The binder covers a largely nonpolar surface of a TatD family hydrolase from Brachyspira, where helices and strands meet loops rich in leucine and proline. It is a minibinder of 65 residues in three helices.

Target sequence: MGLDYYHDDSNKEEQKKFFSALCNAAKNVDLPILIHSRDAFKDTFSILKEADIPKRGIFHCFSGNVEDAKNALDLGYILSFSGSCTYLKNDFLREAAKYVPKDMFTIETDSPYLTPQKMRGRANEPSFIPYTAEVLAEARGESVSDIMENALINASRVLELPIDTSKHIN

Starting binder: GDEEFRRRLRREYRSSKEVLIKILAAALIRFDRDLYYRMWKIEESSEDLEEFIRKIREAFRRRFQ

The two are predicted to dock like this:
Amino acid sequence: MGLDYYHDDSNKEEQKKFFSALCNAAKNVDLPILIHSRDAFKDTFSILKEADIPKRGIFHCFSGNVEDAKNALDLGYILSFSGSCTYLKNDFLREAAKYVPKDMFTIETDSPYLTPQKMRGRANEPSFIPYTAEVLAEARGESVSDIMENALINASRVLELPIDTSKHIN
Amino acid sequence: GDEEFRRRLRREYRSSKEVLIKILAAALIRFDRDLYYRMWKIEESSEDLEEFIRKIREAFRRRFQ
């Protein structure tokens, strides 16, 4: 859910009204939310601050700069980085990834086709999955293993998935 | 009205499940292939987001307990 002001035909007032209604629904069912925001961060932060959703959530496919990252983190939301952070033109995303604390990010795949059938022949492909993690690791000066472990821990915490992080350190 | 809001809300729930899978898949594929495959089985059998989340939480509990 969220706001997308990228296109000329965007209907900002209707989007804001619907997003506010969805935030209220999320509070009623006591769930974290998955936020989409593109070119709309100021209004997104205003609505999230007003809604004050107890479980917060995740900015999925985060597309903002360092200042946007700072504002989202100050509201208690974590950021999910997608494959767009690997594009040469998107230095601002890599700078945002460098800024974010190790307990406030996760990663996501761009592919909707991570089904078991899709994985059968691709599990051994060297380019599969870790590109975003590799870029984050380089930007942050961390290992790919640490990036992926922290991404799992952080997403599991926000989504309230029971996990024993000591078992993954080994 | 209420019916249109509920239709849009159901669409948002389906979209949210897909995003959740993208996040968990990226995190799990290199660390826990068994749980990764189980996530897809749970997705196939779950009718809505709340059922999906409940079953995923149970699967994590069994794996990491």
């Amino acid at each position: 859910m969220g706001l997308d002001y990228y296109h000329d035909d965007s209907n900002k007032e209707e989007q804001k009204k619907f997003f506010s209604a969805l935030c209220n629904a999320a509070k009623n069912v006591d769930l974290p939310i998955l936020i989409h925001s593109r070119d709309a961060f100021k209004d997104t932060f205003s609505i999230l601050k007003e809604a004050d959703i107890p479980k917060r959530g995740i900015f999925h496919c985060f597309s903002g700069n360092v200042e946007d990252a700072k504002n989202a983190l100050d509201l208690g939301y974590i950021l999910s980085f997608s494959g767009s952070c690997t594009y040469l033109k998107n230095d601002f995303l890599r700078e945002a990834a460098k800024y974010v604390p190790k307990d406030m990010f996760t990663i996501e795949t761009d592919s909707p086709y991570l089904t078991p059938q899709k994985m059968r022949g691709r599990a051994n492909e060297p380019s599969f999955i870790p590109y975003t993690a590799e870029v984050l690791a380089e930007a942050r000066g961390e290992s790919v293993s640490d990036i992926m472990e922290n991404a799992l821990i952080n997403a599991s915490r926000v989504l309230e998935l029971p996990i024993d992080t000591s078992k993954h350190i080994n | 009205g209420d019916e249109e809001f509920r239709r849009r809300l159901r669409r948002e729930y389906r979209s949210s499940k897909e995003v959740l899978i993208k996040i968990l898949a990226a995190a799990l594929i290199r660390f826990d292939r068994d749980l990764y495959y189980r996530m897809w089985k749970i997705e196939e059998s779950s009718e809505d987001l709340e059922e999906f989340i409940r079953k995923i939480r149970e699967a994590f509990r069994r794996r990491f307990q």

All structures and outcomes here came from computational prediction, and none was measured in a laboratory. Each edit was made to the binder and judged against the current lead, initially the starting design.

## Variant 1: F64L

F64, at the end of helix 3, rested against target I163. Leucine was predicted to be neutral and was not kept. It touched target P162, I163 and D164, suggesting that this position did not need a ring.

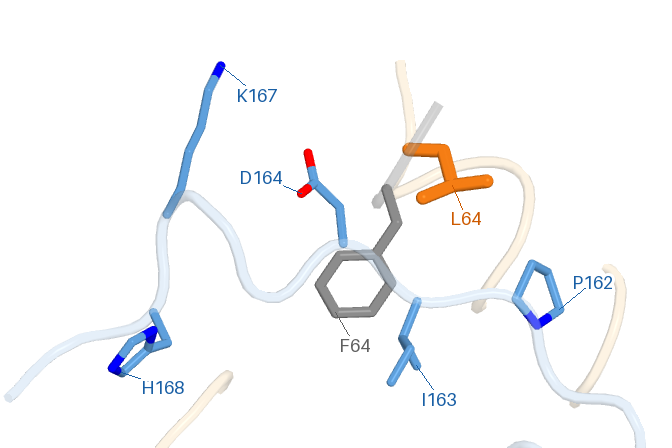
F64L, with the old side chain gray, the new one orange and target residues, including P162, I163 and D164, blue. These views use one predicted model apiece and draw its polar contacts as dashes; a bond that most other predictions lack is treated as absent in the text.

## Variant 2: R33L

In helix 2, R33 formed a hydrogen bond to the backbone of target A123. The edit was expected to hurt. The variant could not be placed reliably, though leucine's inability to make that side-chain bond may have contributed.

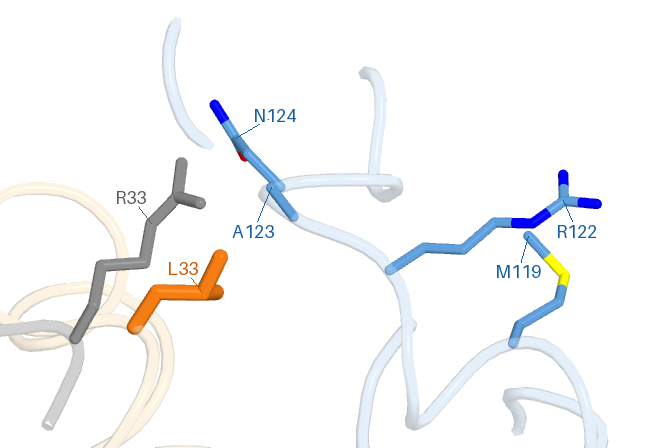
R33L near target R122, A123 and N124.

## Variant 3: R8K

R8 in helix 1 made a salt bridge with target E14 and lay against target F18. Lysine brought no predicted change, so the current lead stood. Both contacts survived, probably because lysine also carries a positive charge on a long chain.

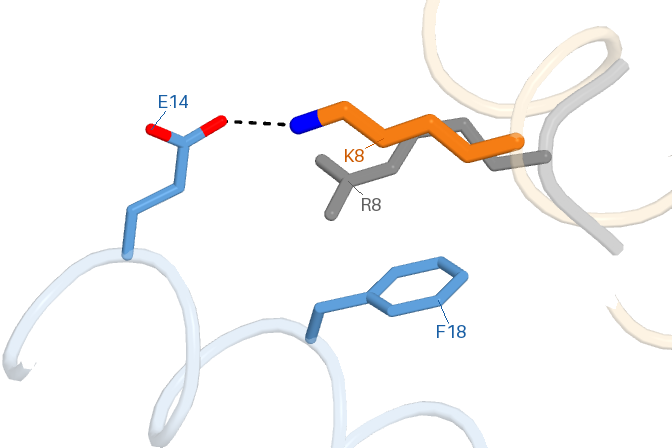
R8K beside target E14 and F18.

## Variant 4: I53V

I53 in helix 3 had no consistent partner on the target. Shortening it was predicted to be neutral, and isoleucine stayed. Valine found no partner either, so the missing carbon presumably mattered little.

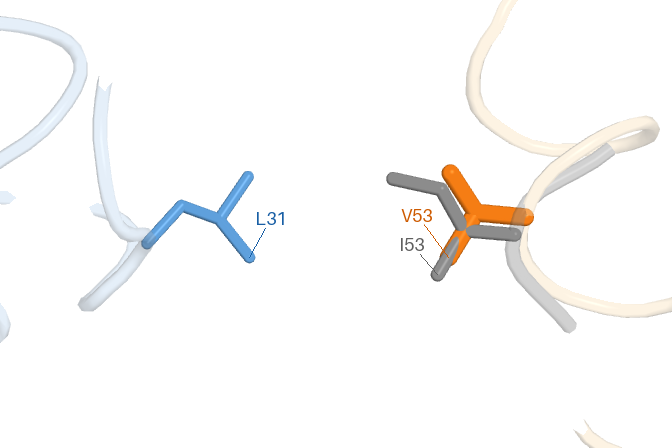
I53V near target L31.

## Variant 5: E12N

E12 in helix 1 touched target M1, F18 and L22 and hydrogen-bonded to the M1 backbone. The edit was expected neither to help nor to hurt and was set aside. Asparagine only touched target M1, suggesting that glutamate's other contacts were dispensable or offset elsewhere.

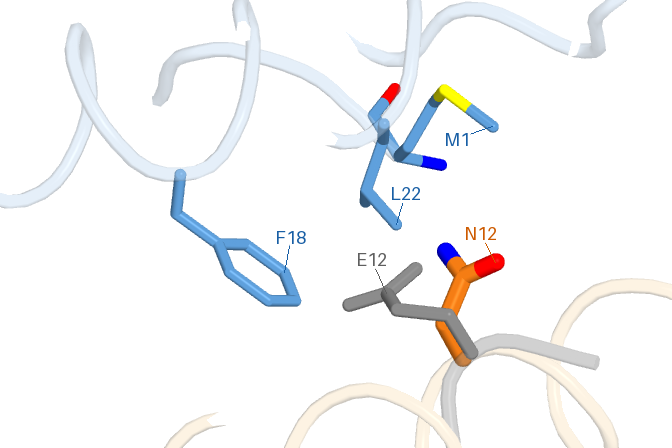
E12N with target M1, F18 and L22.

## Variant 6: L24A

L24 in helix 1 leaned on target L161. Alanine gave a predicted loss. Its contacts were uncertain, but trimming leucine to a methyl group may have left a gap in the nonpolar packing.

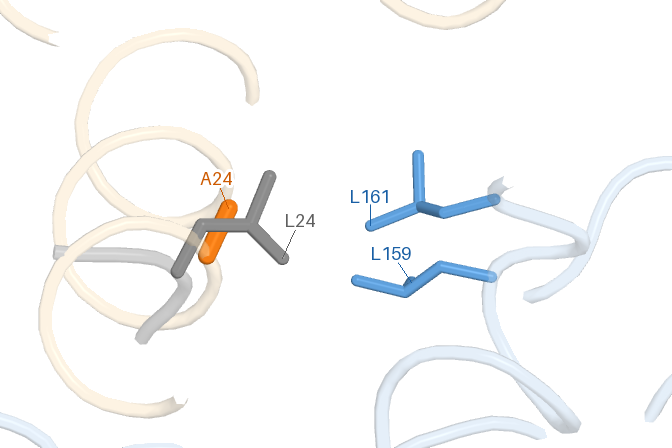
L24A near target L159 and L161.

## Variant 7: F60L

The ring of F60 in helix 3 covered target L161 and P162. Leucine was predicted to be deleterious. No dependable arrangement emerged, though a branched side chain might fit this loop less well than a flat ring.

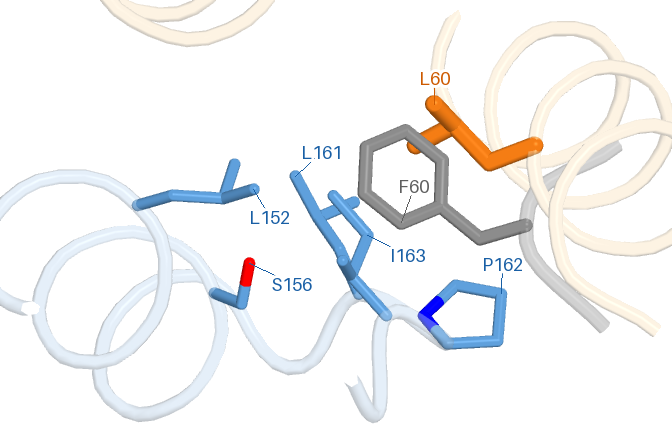
F60L beside target L161, P162 and I163.

## Variant 8: L20R

L20, in helix 1, met target L159. Arginine was expected to hurt badly. The binder's position was unresolved; a likely cause was the cost of burying a long, charged side chain on a nonpolar surface.

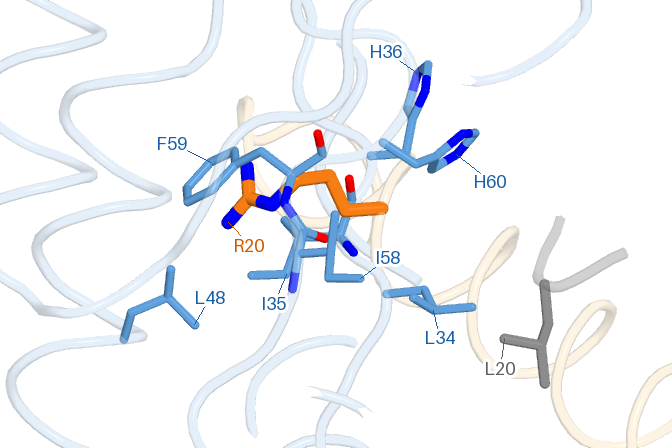
L20R laid onto the earlier design's pose, near target L34, I58 and H60.

## Variant 9: F60Y

This edit added a hydroxyl to the ring lying against target L161 and P162. The result was a predicted loss. Tyrosine's contacts could not be assigned, but its polar tip may have lacked room or a bonding partner.

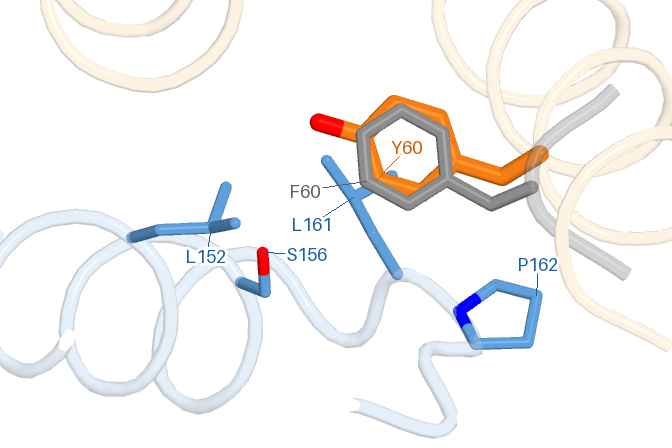
F60Y with target S156, L161 and P162.

## Variant 10: I56E

I56 in helix 3 also pressed against target L161. Glutamate was predicted to be strongly deleterious. The modelled complex was unreliable, but a charge here could have disrupted both the nonpolar interface and the binder's own core.

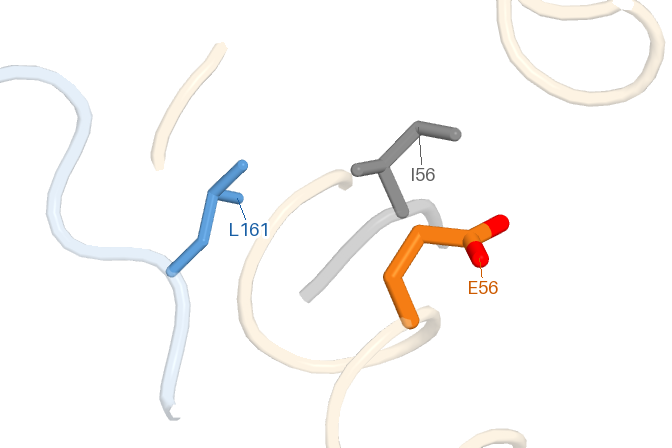
I56E laid onto the earlier design's pose, beside target L161.

## Variant 11: S16D

S16 in helix 1 only grazed target L34. Aspartate produced a large predicted gain, and this variant became the current lead. D16 sat against target L34 and hydrogen-bonded to the backbone of target M1, while binder L9 gained contact with target L22. The carboxylate's longer reach may have helped seat the helix.

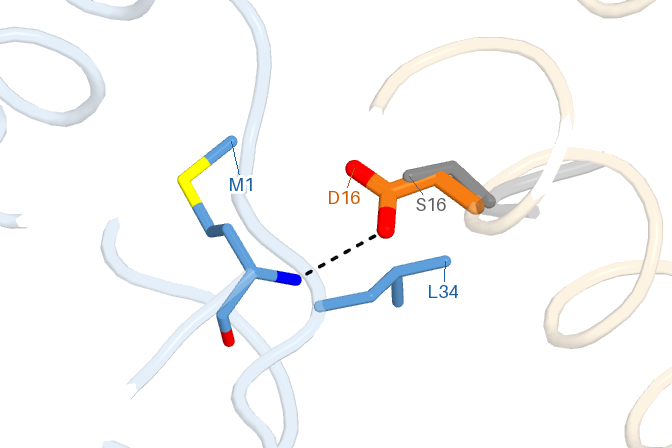
S16D with target M1 and L34.

## Variant 12: F60M

With D16 in place, binder F60 still covered target L161 and P162. Methionine was expected to hurt considerably. It retained both partners, although binder I21 and R57 lost packing against target Y113 and E160, respectively. Alongside leucine and tyrosine, this suggested a need for a rigid, wholly nonpolar ring.

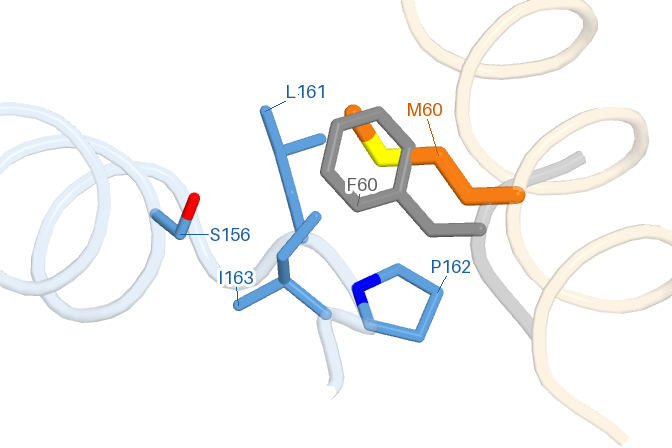
F60M beside target L161 and P162.

## Variant 13: L49F

L49 in helix 3 made no lasting target contact. Phenylalanine was predicted to be neutral and was not adopted. It reached target L34 as binder D16 lost contact with that residue, perhaps merely trading one interaction for another.

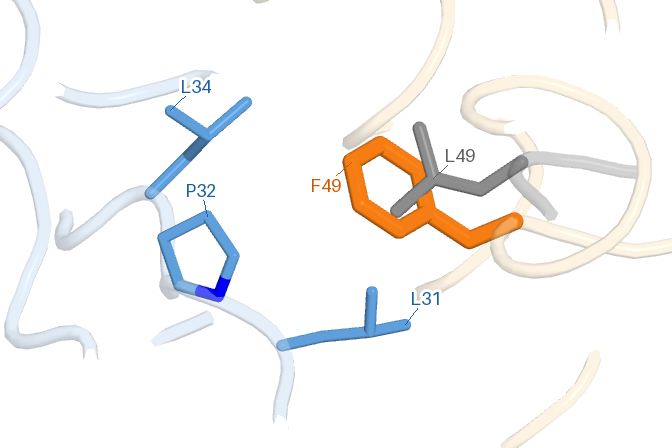
L49F near target L31, P32 and L34.

## Variant 14: Y36L

Y36 in helix 2 hydrogen-bonded to the backbone of target L114. A large predicted loss followed the edit. Leucine had no stable partner, the binder shifted, and its R8 lost the salt bridge to target E14. Tyrosine's bond probably helped set the binder's orientation.

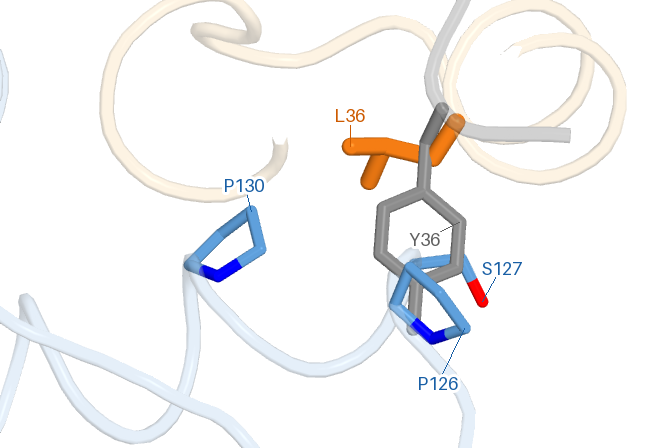
Y36L, with the old binder laid onto the new pose, near target P126, S127 and P130.

## Variant 15: K22Y

K22 in helix 1 shared a backbone-to-backbone hydrogen bond with target T109. Tyrosine was predicted to be highly deleterious. It touched target T109 and S111 and bonded to the S111 backbone, but the original bond disappeared and the binder moved, costing its F5, R8 and L9 contacts. The ring may not have fitted the original arrangement.

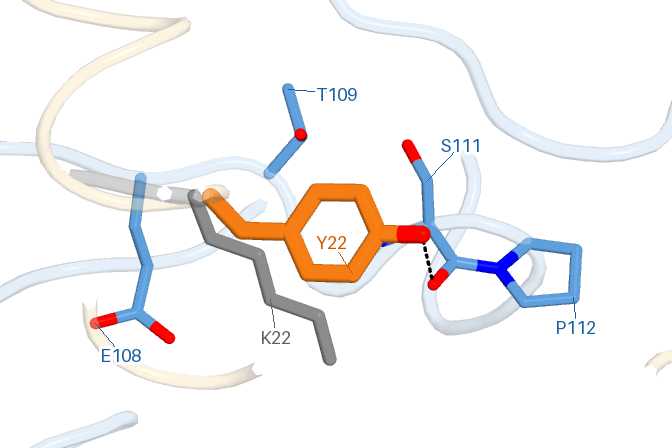
K22Y among target E108, T109, S111 and P112.

## Variant 16: A27V

A27 in helix 1 touched target L152. Valine was expected to help, and it joined S16D in the current lead. It kept target L152 and added A151, although binder R30 lost contact with target M148. The two extra carbons likely filled spare room against this target helix.

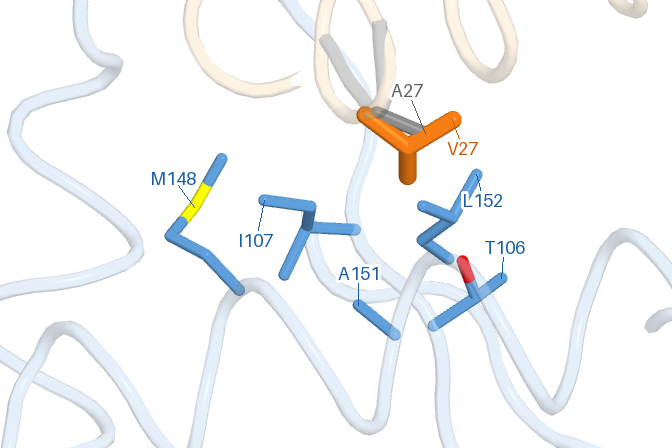
A27V beside target M148, A151 and L152.

## Variant 17: Y36R

In the current lead, Y36 bonded to the backbone of target L114 and lay against target M119. Arginine was predicted to be deleterious. It held neither contact despite being able to donate hydrogen bonds, suggesting that the site favored a hydroxyl positioned by a rigid ring.

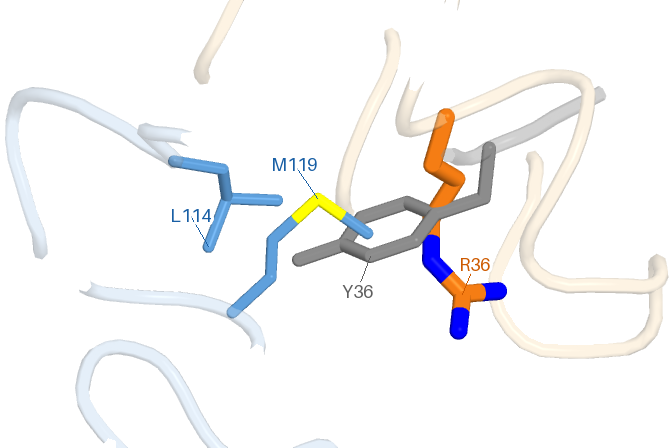
Y36R with target L114 and M119.

## Variant 18: K22S

Besides its backbone bond to target T109, K22 rested on target T109 and P112. Serine led to a predicted loss. It kept that bond and added others to target E108 and the D110 backbone, yet the binder shifted and its F5 and R8 lost contacts. As with tyrosine, new local bonds apparently could not repay the displacement of helix 1.

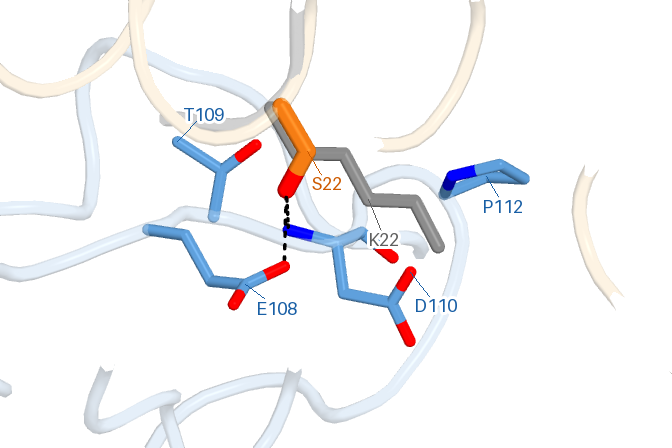
K22S among target E108, T109, D110 and P112.

## Variant 19: L24Y

L24 only brushed target L159 and L161 in the current lead. Tyrosine was expected to hurt severely. It contacted target L152, A155, L159 and L161, while binder F31, I53 and R57 lost packing elsewhere. With alanine also disfavored, the position seemed to need a medium-sized nonpolar side chain.

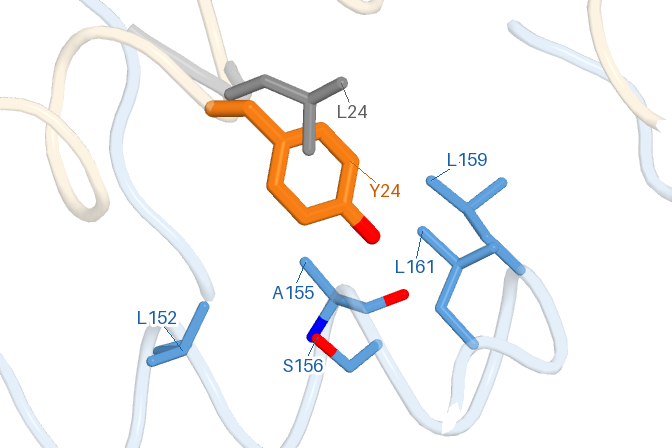
L24Y near target L152, A155, L159 and L161.

## The resulting design

The best design carried S16D and A27V, with a large predicted gain over the start and a confidently modelled interface.

Final binder: GDEEFRRRLRREYRSDKEVLIKILAAVLIRFDRDLYYRMWKIEESSEDLEEFIRKIREAFRRRFQ

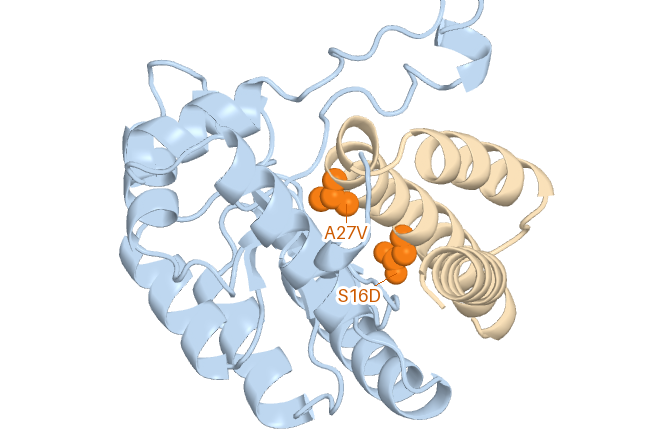
The final complex, with the target pale blue, the binder pale orange and the side chains from S16D and A27V as orange spheres.

The predictions favor a binder whose first helix stays seated along its length. Binder F5, R8 and L9 met the target helix bearing E14, F18 and L22, with either arginine or lysine serving at position 8. Further along, the preferred binder residues were aspartate at 16 for the target M1 backbone, lysine at 22 beside target T109, and valine at 27 against target A151 and L152.

Around target L159, L161 and P162, the predictions favor closely fitted nonpolar side chains: binder L20, L24 and F60, with isoleucine preferred to glutamate at 56. On helix 2, they favor tyrosine at 36 for the target L114 backbone, and arginine over leucine at 33. Binder positions 12, 49, 53 and 64 tolerated the edits tried without benefit.

The predictions argue against charge at binder positions 20 and 56, large size changes at 24, and even conservative replacements at 60. They also disfavor edits that add local contacts while moving the binder away from its other partners.